Nanobody substitutions at a strand and helix of a DUF4160 protein

A surface that mixes exposed backbone, nonpolar side chains and charges poses a chemical problem: a binder has to displace water while compensating the polar groups it buries. The site on this DUF4160 domain-containing protein, from an Acidobacteriota bacterium, is such a surface, with a strand lying beside an acidic helix. All structures and binding effects described here are computed, and none is measured.

Target sequence: MPTVLRQAAFDFMVYTHDHLPAHVHIWKGGNELIVNLGDDAASAAVRENNGMSRAEAKRAWQIVVAQRDFLLEEWRSIHGNEEA

Starting nanobody (VHH) sequence: QVQLVESGGGSVQAGGSLRLSCAASGSRRSIRVMGWFRQAPGKEREGVAALLTIGGSTYYADSVKGRFTVSLDNAKNTVYLQMNSLKPEDTALYYCAASSVYDVEILSESSYDYWGQGTQVTVSA

The predicted pose of the binder on its target:
Amino acid sequence: MPTVLRQAAFDFMVYTHDHLPAHVHIWKGGNELIVNLGDDAASAAVRENNGMSRAEAKRAWQIVVAQRDFLLEEWRSIHGNEEA
Amino acid sequence: QVQLVESGGGSVQAGGSLRLSCAASGSRRSIRVMGWFRQAPGKEREGVAALLTIGGSTYYADSVKGRFTVSLDNAKNTVYLQMNSLKPEDTALYYCAASSVYDVEILSESSYDYWGQGTQVTVSA
Repeated sequence: MPTVLRQAAFDFMVYTHDHLPAHVHIWKGGNELIVNLGDDAASAAVRENNGMSRAEAKRAWQIVVAQRDFLLEEWRSIHGNEEA
Repeated sequence: QVQLVESGGGSVQAGGSLRLSCAASGSRRSIRVMGWFRQAPGKEREGVAALLTIGGSTYYADSVKGRFTVSLDNAKNTVYLQMNSLKPEDTALYYCAASSVYDVEILSESSYDYWGQGTQVTVSA
């Protein structure tokens, strides 16, 4: 199960076979948002919105910004390419 | 499958200290959160302390802040609960818990998938 964070009924997922740039898949109610984590906290950006409302996409994005350090650590741990 | 085994429980006078240990074994690669819960007779089980296995952030119930410290030995896959300045109100069965998911309700028992059998802590007046 690729979920690494659960908050506000969103599941935040990092898949093992996904590739750079570092990103997270957010699921709620069968809908998906994909957010690039960016090079720093200010640069996280929505890559793709697959069915989330505008309001839920904004909330999910805000959580990604707030939890970015945790999500990036999980990306690096799962993909191994930044922590030898 | 993750198995959790608690140890270190016992009886102590008020003001004393105890250190609980919880060893995790099995498929432990995906454990992201470890925590301690307790259940006093006739009460609901409540979260006491927890930590993230990556980054090391710690979380405490208000009732134990400043008295209890949670820590992790990653090499041994063992979480500890150092309990200082113990009070009779701390008397409970203490459980270790673990999850593969960081749920931000980190002191909620519904956030955890794996549970130990519990170790008794008794604090005399």

Numbering runs sequentially along each chain and follows no antibody scheme. In the starting model, binder CDR3 residues Val101 to Val104 lie along target Thr3 to Gln7. On the helix, CDR2 residues Leu52 and Ile54 meet target Phe70 and Glu73, respectively, and CDR1 Arg32 pairs with target Glu74. Each variant is built on and compared with the baseline, the best design up to that point.

Following p.Val101Ile and p.Tyr102Arg in CDR3, the target is predicted to be bound less well than by the baseline. Binder Val101 rests against target Thr3, Leu5 and Arg6. Binder Tyr102 makes backbone hydrogen bonds with target Val4 and Arg6 and packs against Leu5 and Phe70. The variant has no reliable pose. A charge may suit this nonpolar patch poorly, but the two substitutions cannot be separated, and neither is kept.

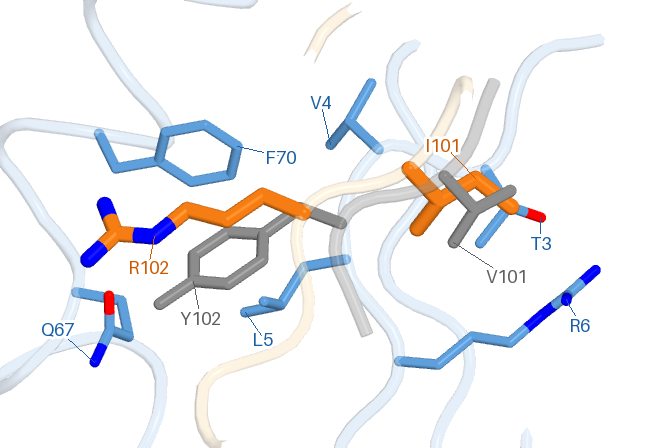
Binder p.Val101Ile and p.Tyr102Arg near target Thr3, Leu5, Arg6 and Phe70, with old side chains gray, new ones orange and target residues blue. Throughout, dashed lines are the polar contacts of just the one model drawn; the description keeps to bonds found in a majority of the models.

If p.Arg32His were made in CDR1, binding would probably be compromised. Binder Arg32 lies against target Val4 and forms a salt bridge with Glu74, whereas the variant cannot be placed with confidence. Histidine is shorter and mostly neutral, so it plausibly fails to replace that charge pair. Arg32 stays.

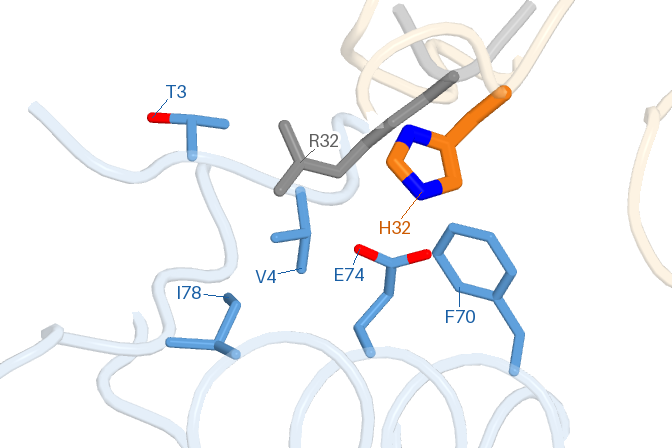
Binder p.Arg32His with target Val4, Phe70 and Glu74.

The predicted affinity conferred by p.Asp103Leu in CDR3 trails that of the baseline. Binder Asp103 touches target Arg6, and the position of the leucine is uncertain. An acid may be a better neighbour for arginine even without a salt bridge. The substitution is dropped.

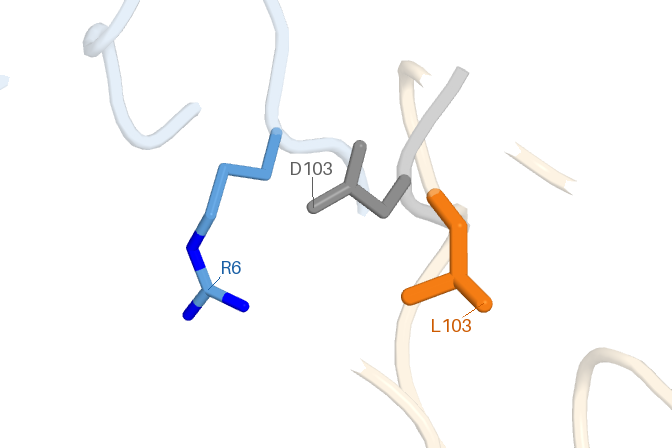
Binder p.Asp103Leu beside target Arg6, overlaid on the baseline pose.

Following p.Tyr102Gln, the target is expected to be held more weakly than by the baseline. No dependable pose emerges. Glutamine can still offer backbone hydrogen bonds, so the likelier cost is the loss of the ring against target Leu5 and Phe70. Tyrosine is retained.

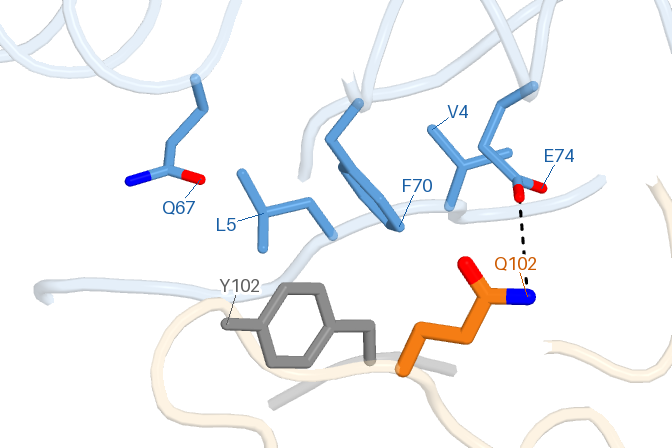
Binder p.Tyr102Gln with target Val4, Leu5, Gln67 and Phe70.

If p.Tyr102Thr were made, binding would be expected to suffer. Threonine generally suits strands, but it is probably too short to span target Leu5 and Phe70 as tyrosine does. Its own contacts are unresolved, and the baseline stands.

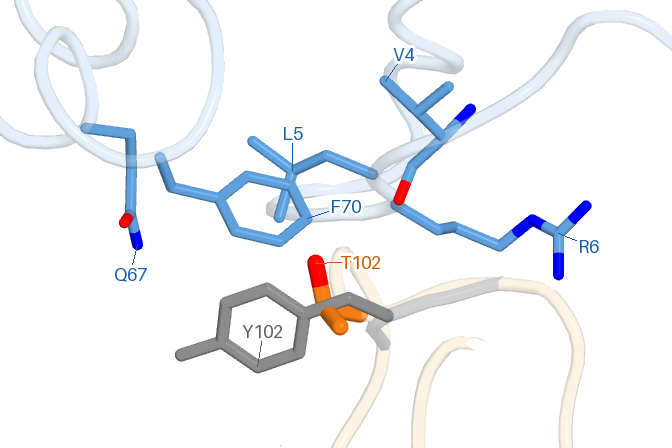
Binder p.Tyr102Thr, superimposed on the baseline pose, near target Leu5, Arg6 and Phe70.

The computed affinity with p.Glu105Thr in CDR3 falls below that of the baseline. Binder Glu105 has no persistent target contact, and the variant settles into no trustworthy pose. The contacts do not explain this loss. Glu105 stays.

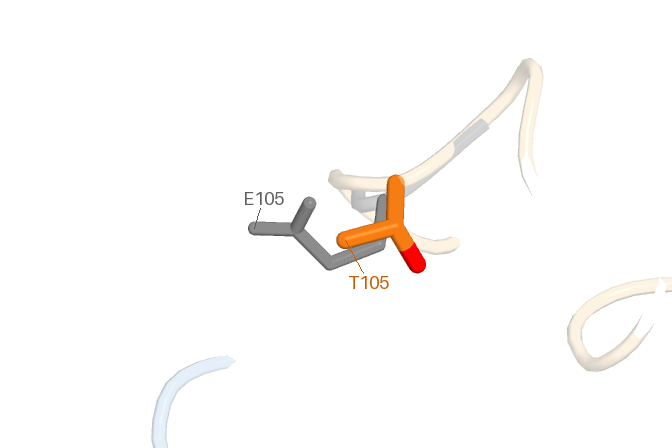
Binder p.Glu105Thr, with no target residue near enough to draw.

Following p.Gly55Leu in CDR2, the target is predicted to be bound far better than by the baseline. Binder Gly55 makes no lasting contact, while Leu55 packs against target Asp69 and Phe70. The gain likely comes from covering more nonpolar helix surface next to binder Leu52 and Ile54, since even an acidic residue offers carbon atoms to pack against. This variant becomes the baseline.

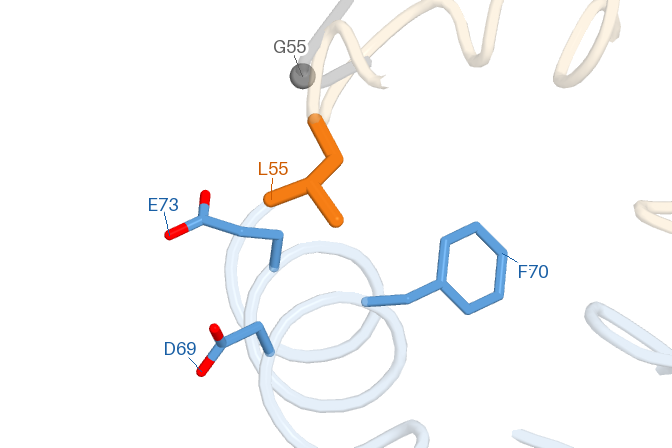
Binder p.Gly55Leu with target Asp69, Phe70 and Glu73.

If p.Tyr102Trp and p.Asp103Glu were made together, predicted binding would be severely compromised. Binder Tyr102 pairs with the target strand and Asp103 touches target Arg6, but their replacements cannot be located reliably. The larger indole may crowd target Leu5 and Phe70, although this pair alone cannot assign the blame. Both are discarded.

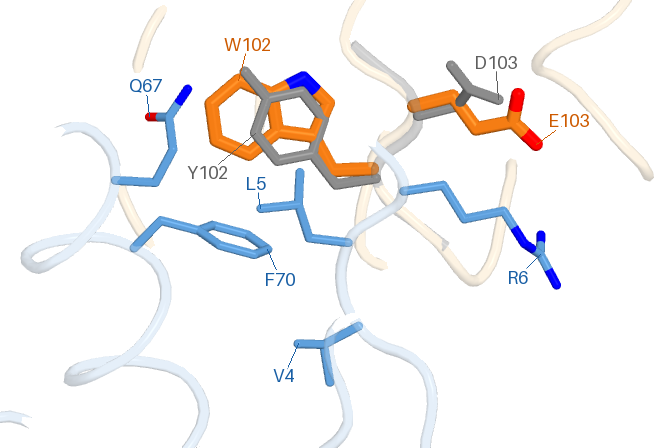
Binder p.Tyr102Trp and p.Asp103Glu with target Leu5, Arg6 and Phe70.

The modelled affinity conferred by p.Arg29Lys and p.Arg32Asn in CDR1 trails that of the baseline. Binder Arg29 grazes target Ser77, and Lys29 has no stable partner. Binder Asn32 hydrogen bonds to target Glu74 but gives up the salt bridge and the Val4 contact, while binder Ile54 gains packing against Glu74. A neutral hydrogen bond may be a poor exchange for a charge pair, though either substitution could contribute. Neither is kept.

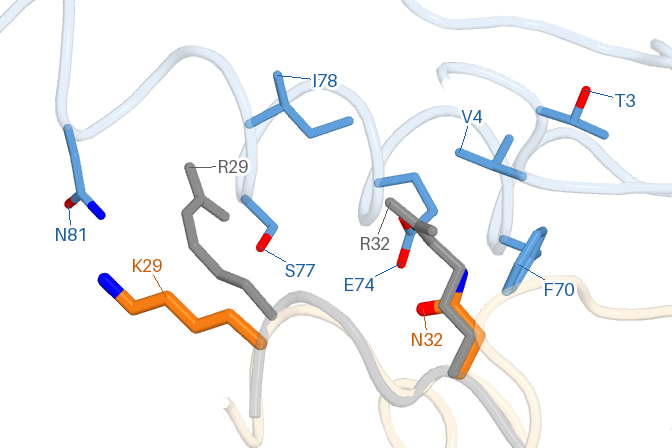
Binder p.Arg29Lys and p.Arg32Asn with target Val4, Glu74, Ser77 and Ile78.

Following p.Val101Gln, the target is expected to be bound far less well than by the baseline. Binder Val101 nestles among target Thr3, Leu5 and Arg6, and the variant yields no convincing pose. Compact, beta-branched valine probably fits this space and supports an extended backbone better than a longer, polar side chain. Valine remains.

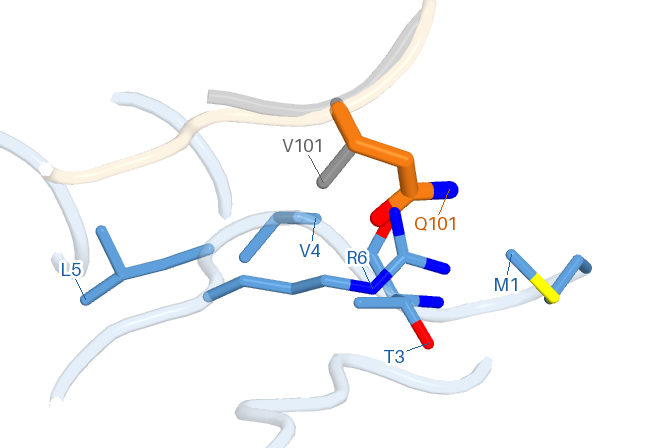
Binder p.Val101Gln, laid onto the baseline pose, with target Met1, Thr3, Leu5 and Arg6.

If p.Arg32Trp were made, modelled binding would be greatly impaired. Tryptophan cannot reproduce the salt bridge to target Glu74, and its rigid bulk may fit badly beside target Val4. With the pose uncertain, that crowding is only an inference. The baseline is unchanged.

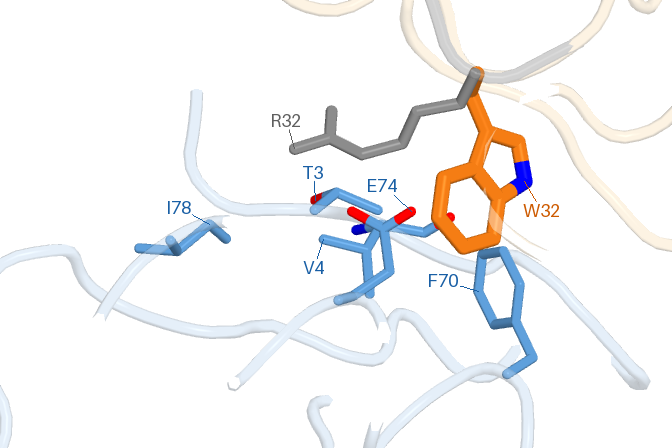
Binder p.Arg32Trp, overlaid on the baseline pose, with target Val4, Phe70 and Glu74.

The predicted affinity with p.Arg32Ile is lower than the baseline's. Binder Ile32 still packs against target Val4 and Glu74 and adds Phe70, while binder Ile54 gains contact with Phe70 and Glu74. The salt bridge is gone, however, and the extra packing apparently does not repay it. Arg32 is retained.

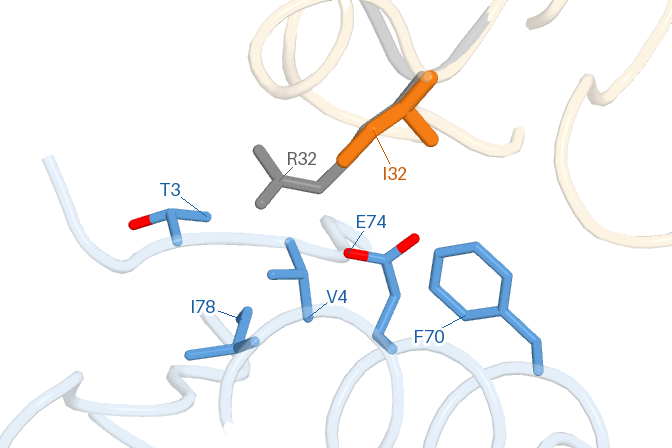
Binder p.Arg32Ile with target Val4, Phe70 and Glu74.

Following p.Ser99Ala and p.Val104Pro in CDR3, the target is predicted to be bound better than by the baseline. Binder position 99 has no regular target contact before or after. Binder Val104 makes a backbone hydrogen bond with target Arg6 and touches Gln7, whereas Pro104, which lacks an amide hydrogen, loses that bond and packs against Leu5 and Gln7. Elsewhere, binder Ile54 gains target Ser77, binder Leu55 gains target Glu73, and binder Asp103 loses its packing against target Arg6. Proline may stiffen the loop in a useful shape, but the credit cannot be divided. Both substitutions enter the baseline.

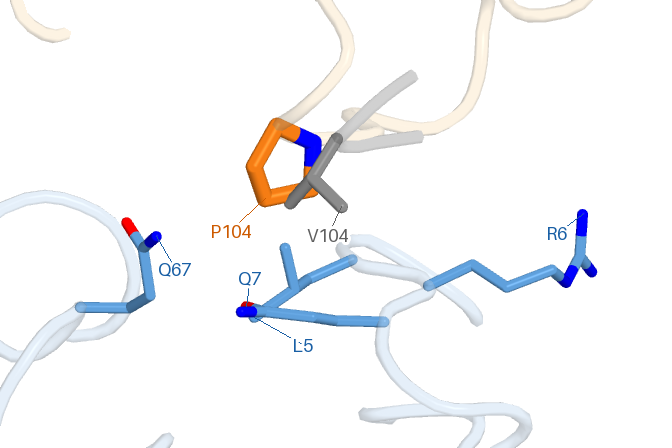
Binder p.Val104Pro with target Leu5, Arg6 and Gln7.

If p.Tyr102Phe and p.Asp103Glu were made, predicted binding would be essentially untouched. Binder Phe102 preserves the backbone bonds to target Val4 and Arg6 and the packing against Leu5 and Phe70. Binder Glu103 forms a salt bridge with target Arg6, which Asp103 now only brushes. Unless the effects cancel, neither the tyrosine hydroxyl nor the new bridge matters much. This also points to tryptophan as the likelier problem in the earlier pairing with Glu103, although the baseline has since changed. Neither substitution is adopted.

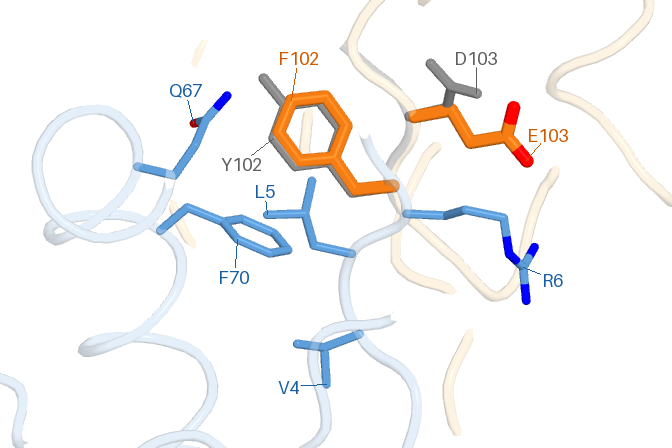
Binder p.Tyr102Phe and p.Asp103Glu with target Val4, Leu5, Arg6 and Phe70.

The computed affinity conferred by p.Ser111Asn in CDR3 roughly equals that of the baseline. Neither side chain consistently reaches the target. Binder Leu55 loses its contact with target Glu73 at no evident cost, and Ser111 stays.

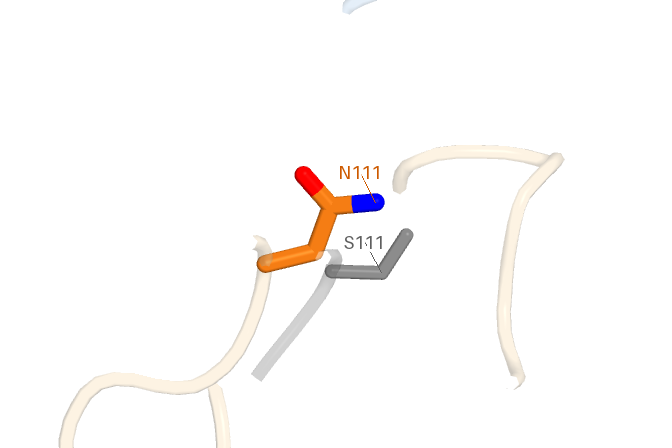
Binder p.Ser111Asn, with no target residue within drawing range.

Following p.Ile31Arg in CDR1, the target is expected to be bound better than by the baseline. Neither Ile31 nor Arg31 holds a steady target contact, so direct contacts do not explain the gain. Longer-range attraction to the acidic helix and a shift in the loop are both possible. The substitution is kept.

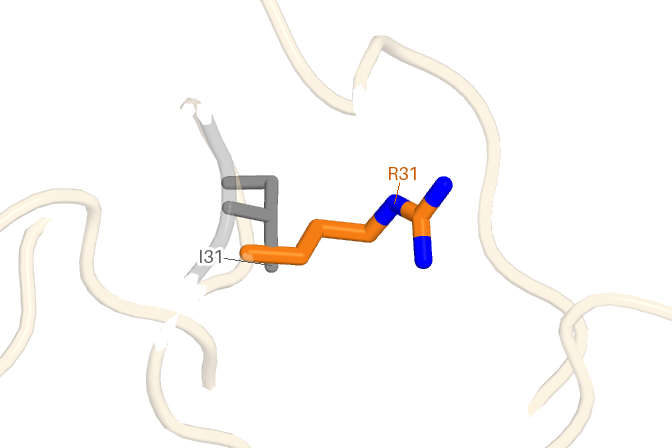
Binder p.Ile31Arg, with no target residue close enough to show.

The best design overall carries p.Ile31Arg, p.Gly55Leu, p.Ser99Ala and p.Val104Pro. It is predicted to bind far better than the starting nanobody, and its interface is modelled with confidence.

Final sequence: QVQLVESGGGSVQAGGSLRLSCAASGSRRSRRVMGWFRQAPGKEREGVAALLTILGSTYYADSVKGRFTVSLDNAKNTVYLQMNSLKPEDTALYYCAAASVYDPEILSESSYDYWGQGTQVTVSA

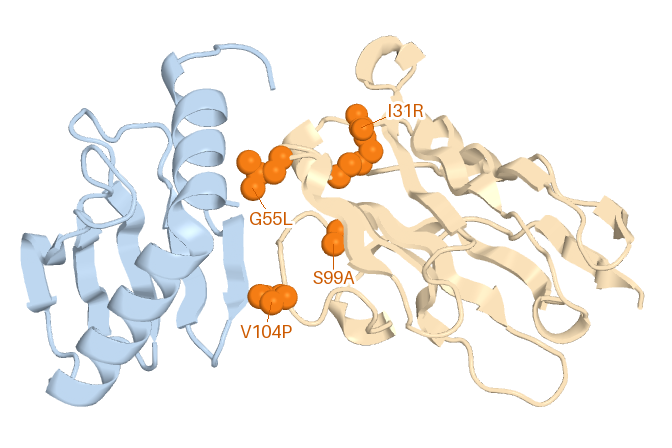
The whole final complex, with the target pale blue, the binder pale orange and side chains that differ from the start as orange spheres.

Along the target strand, the predictions favor compact valine at binder position 101 and a tyrosine-sized ring at 102, whose backbone pairs with target Val4 and Arg6 while its side chain covers Leu5 and Phe70. Phenylalanine is tolerated there, at least alongside Glu103. An acid suits binder position 103, and Pro104 is favored in combination with Ala99.

On the helix, they favor aliphatic side chains at binder positions 52, 54 and 55 around target Phe70, with Leu55 giving the one large gain. They also favor an arginine-rich CDR1. In the final model, binder Arg32 and Arg28 both form salt bridges with target Glu74, Arg28 hydrogen bonds to target Ser77, and binder Arg29 rests on target Ile78. Binder Arg31 appears to help indirectly.

The predictions argue against trading binder Arg32 for neutral side chains, even ones that add packing. They also disfavor glutamine at 101, nonaromatic polar residues and probably tryptophan at 102, leucine at 103 and, for reasons the contacts leave open, threonine at 105.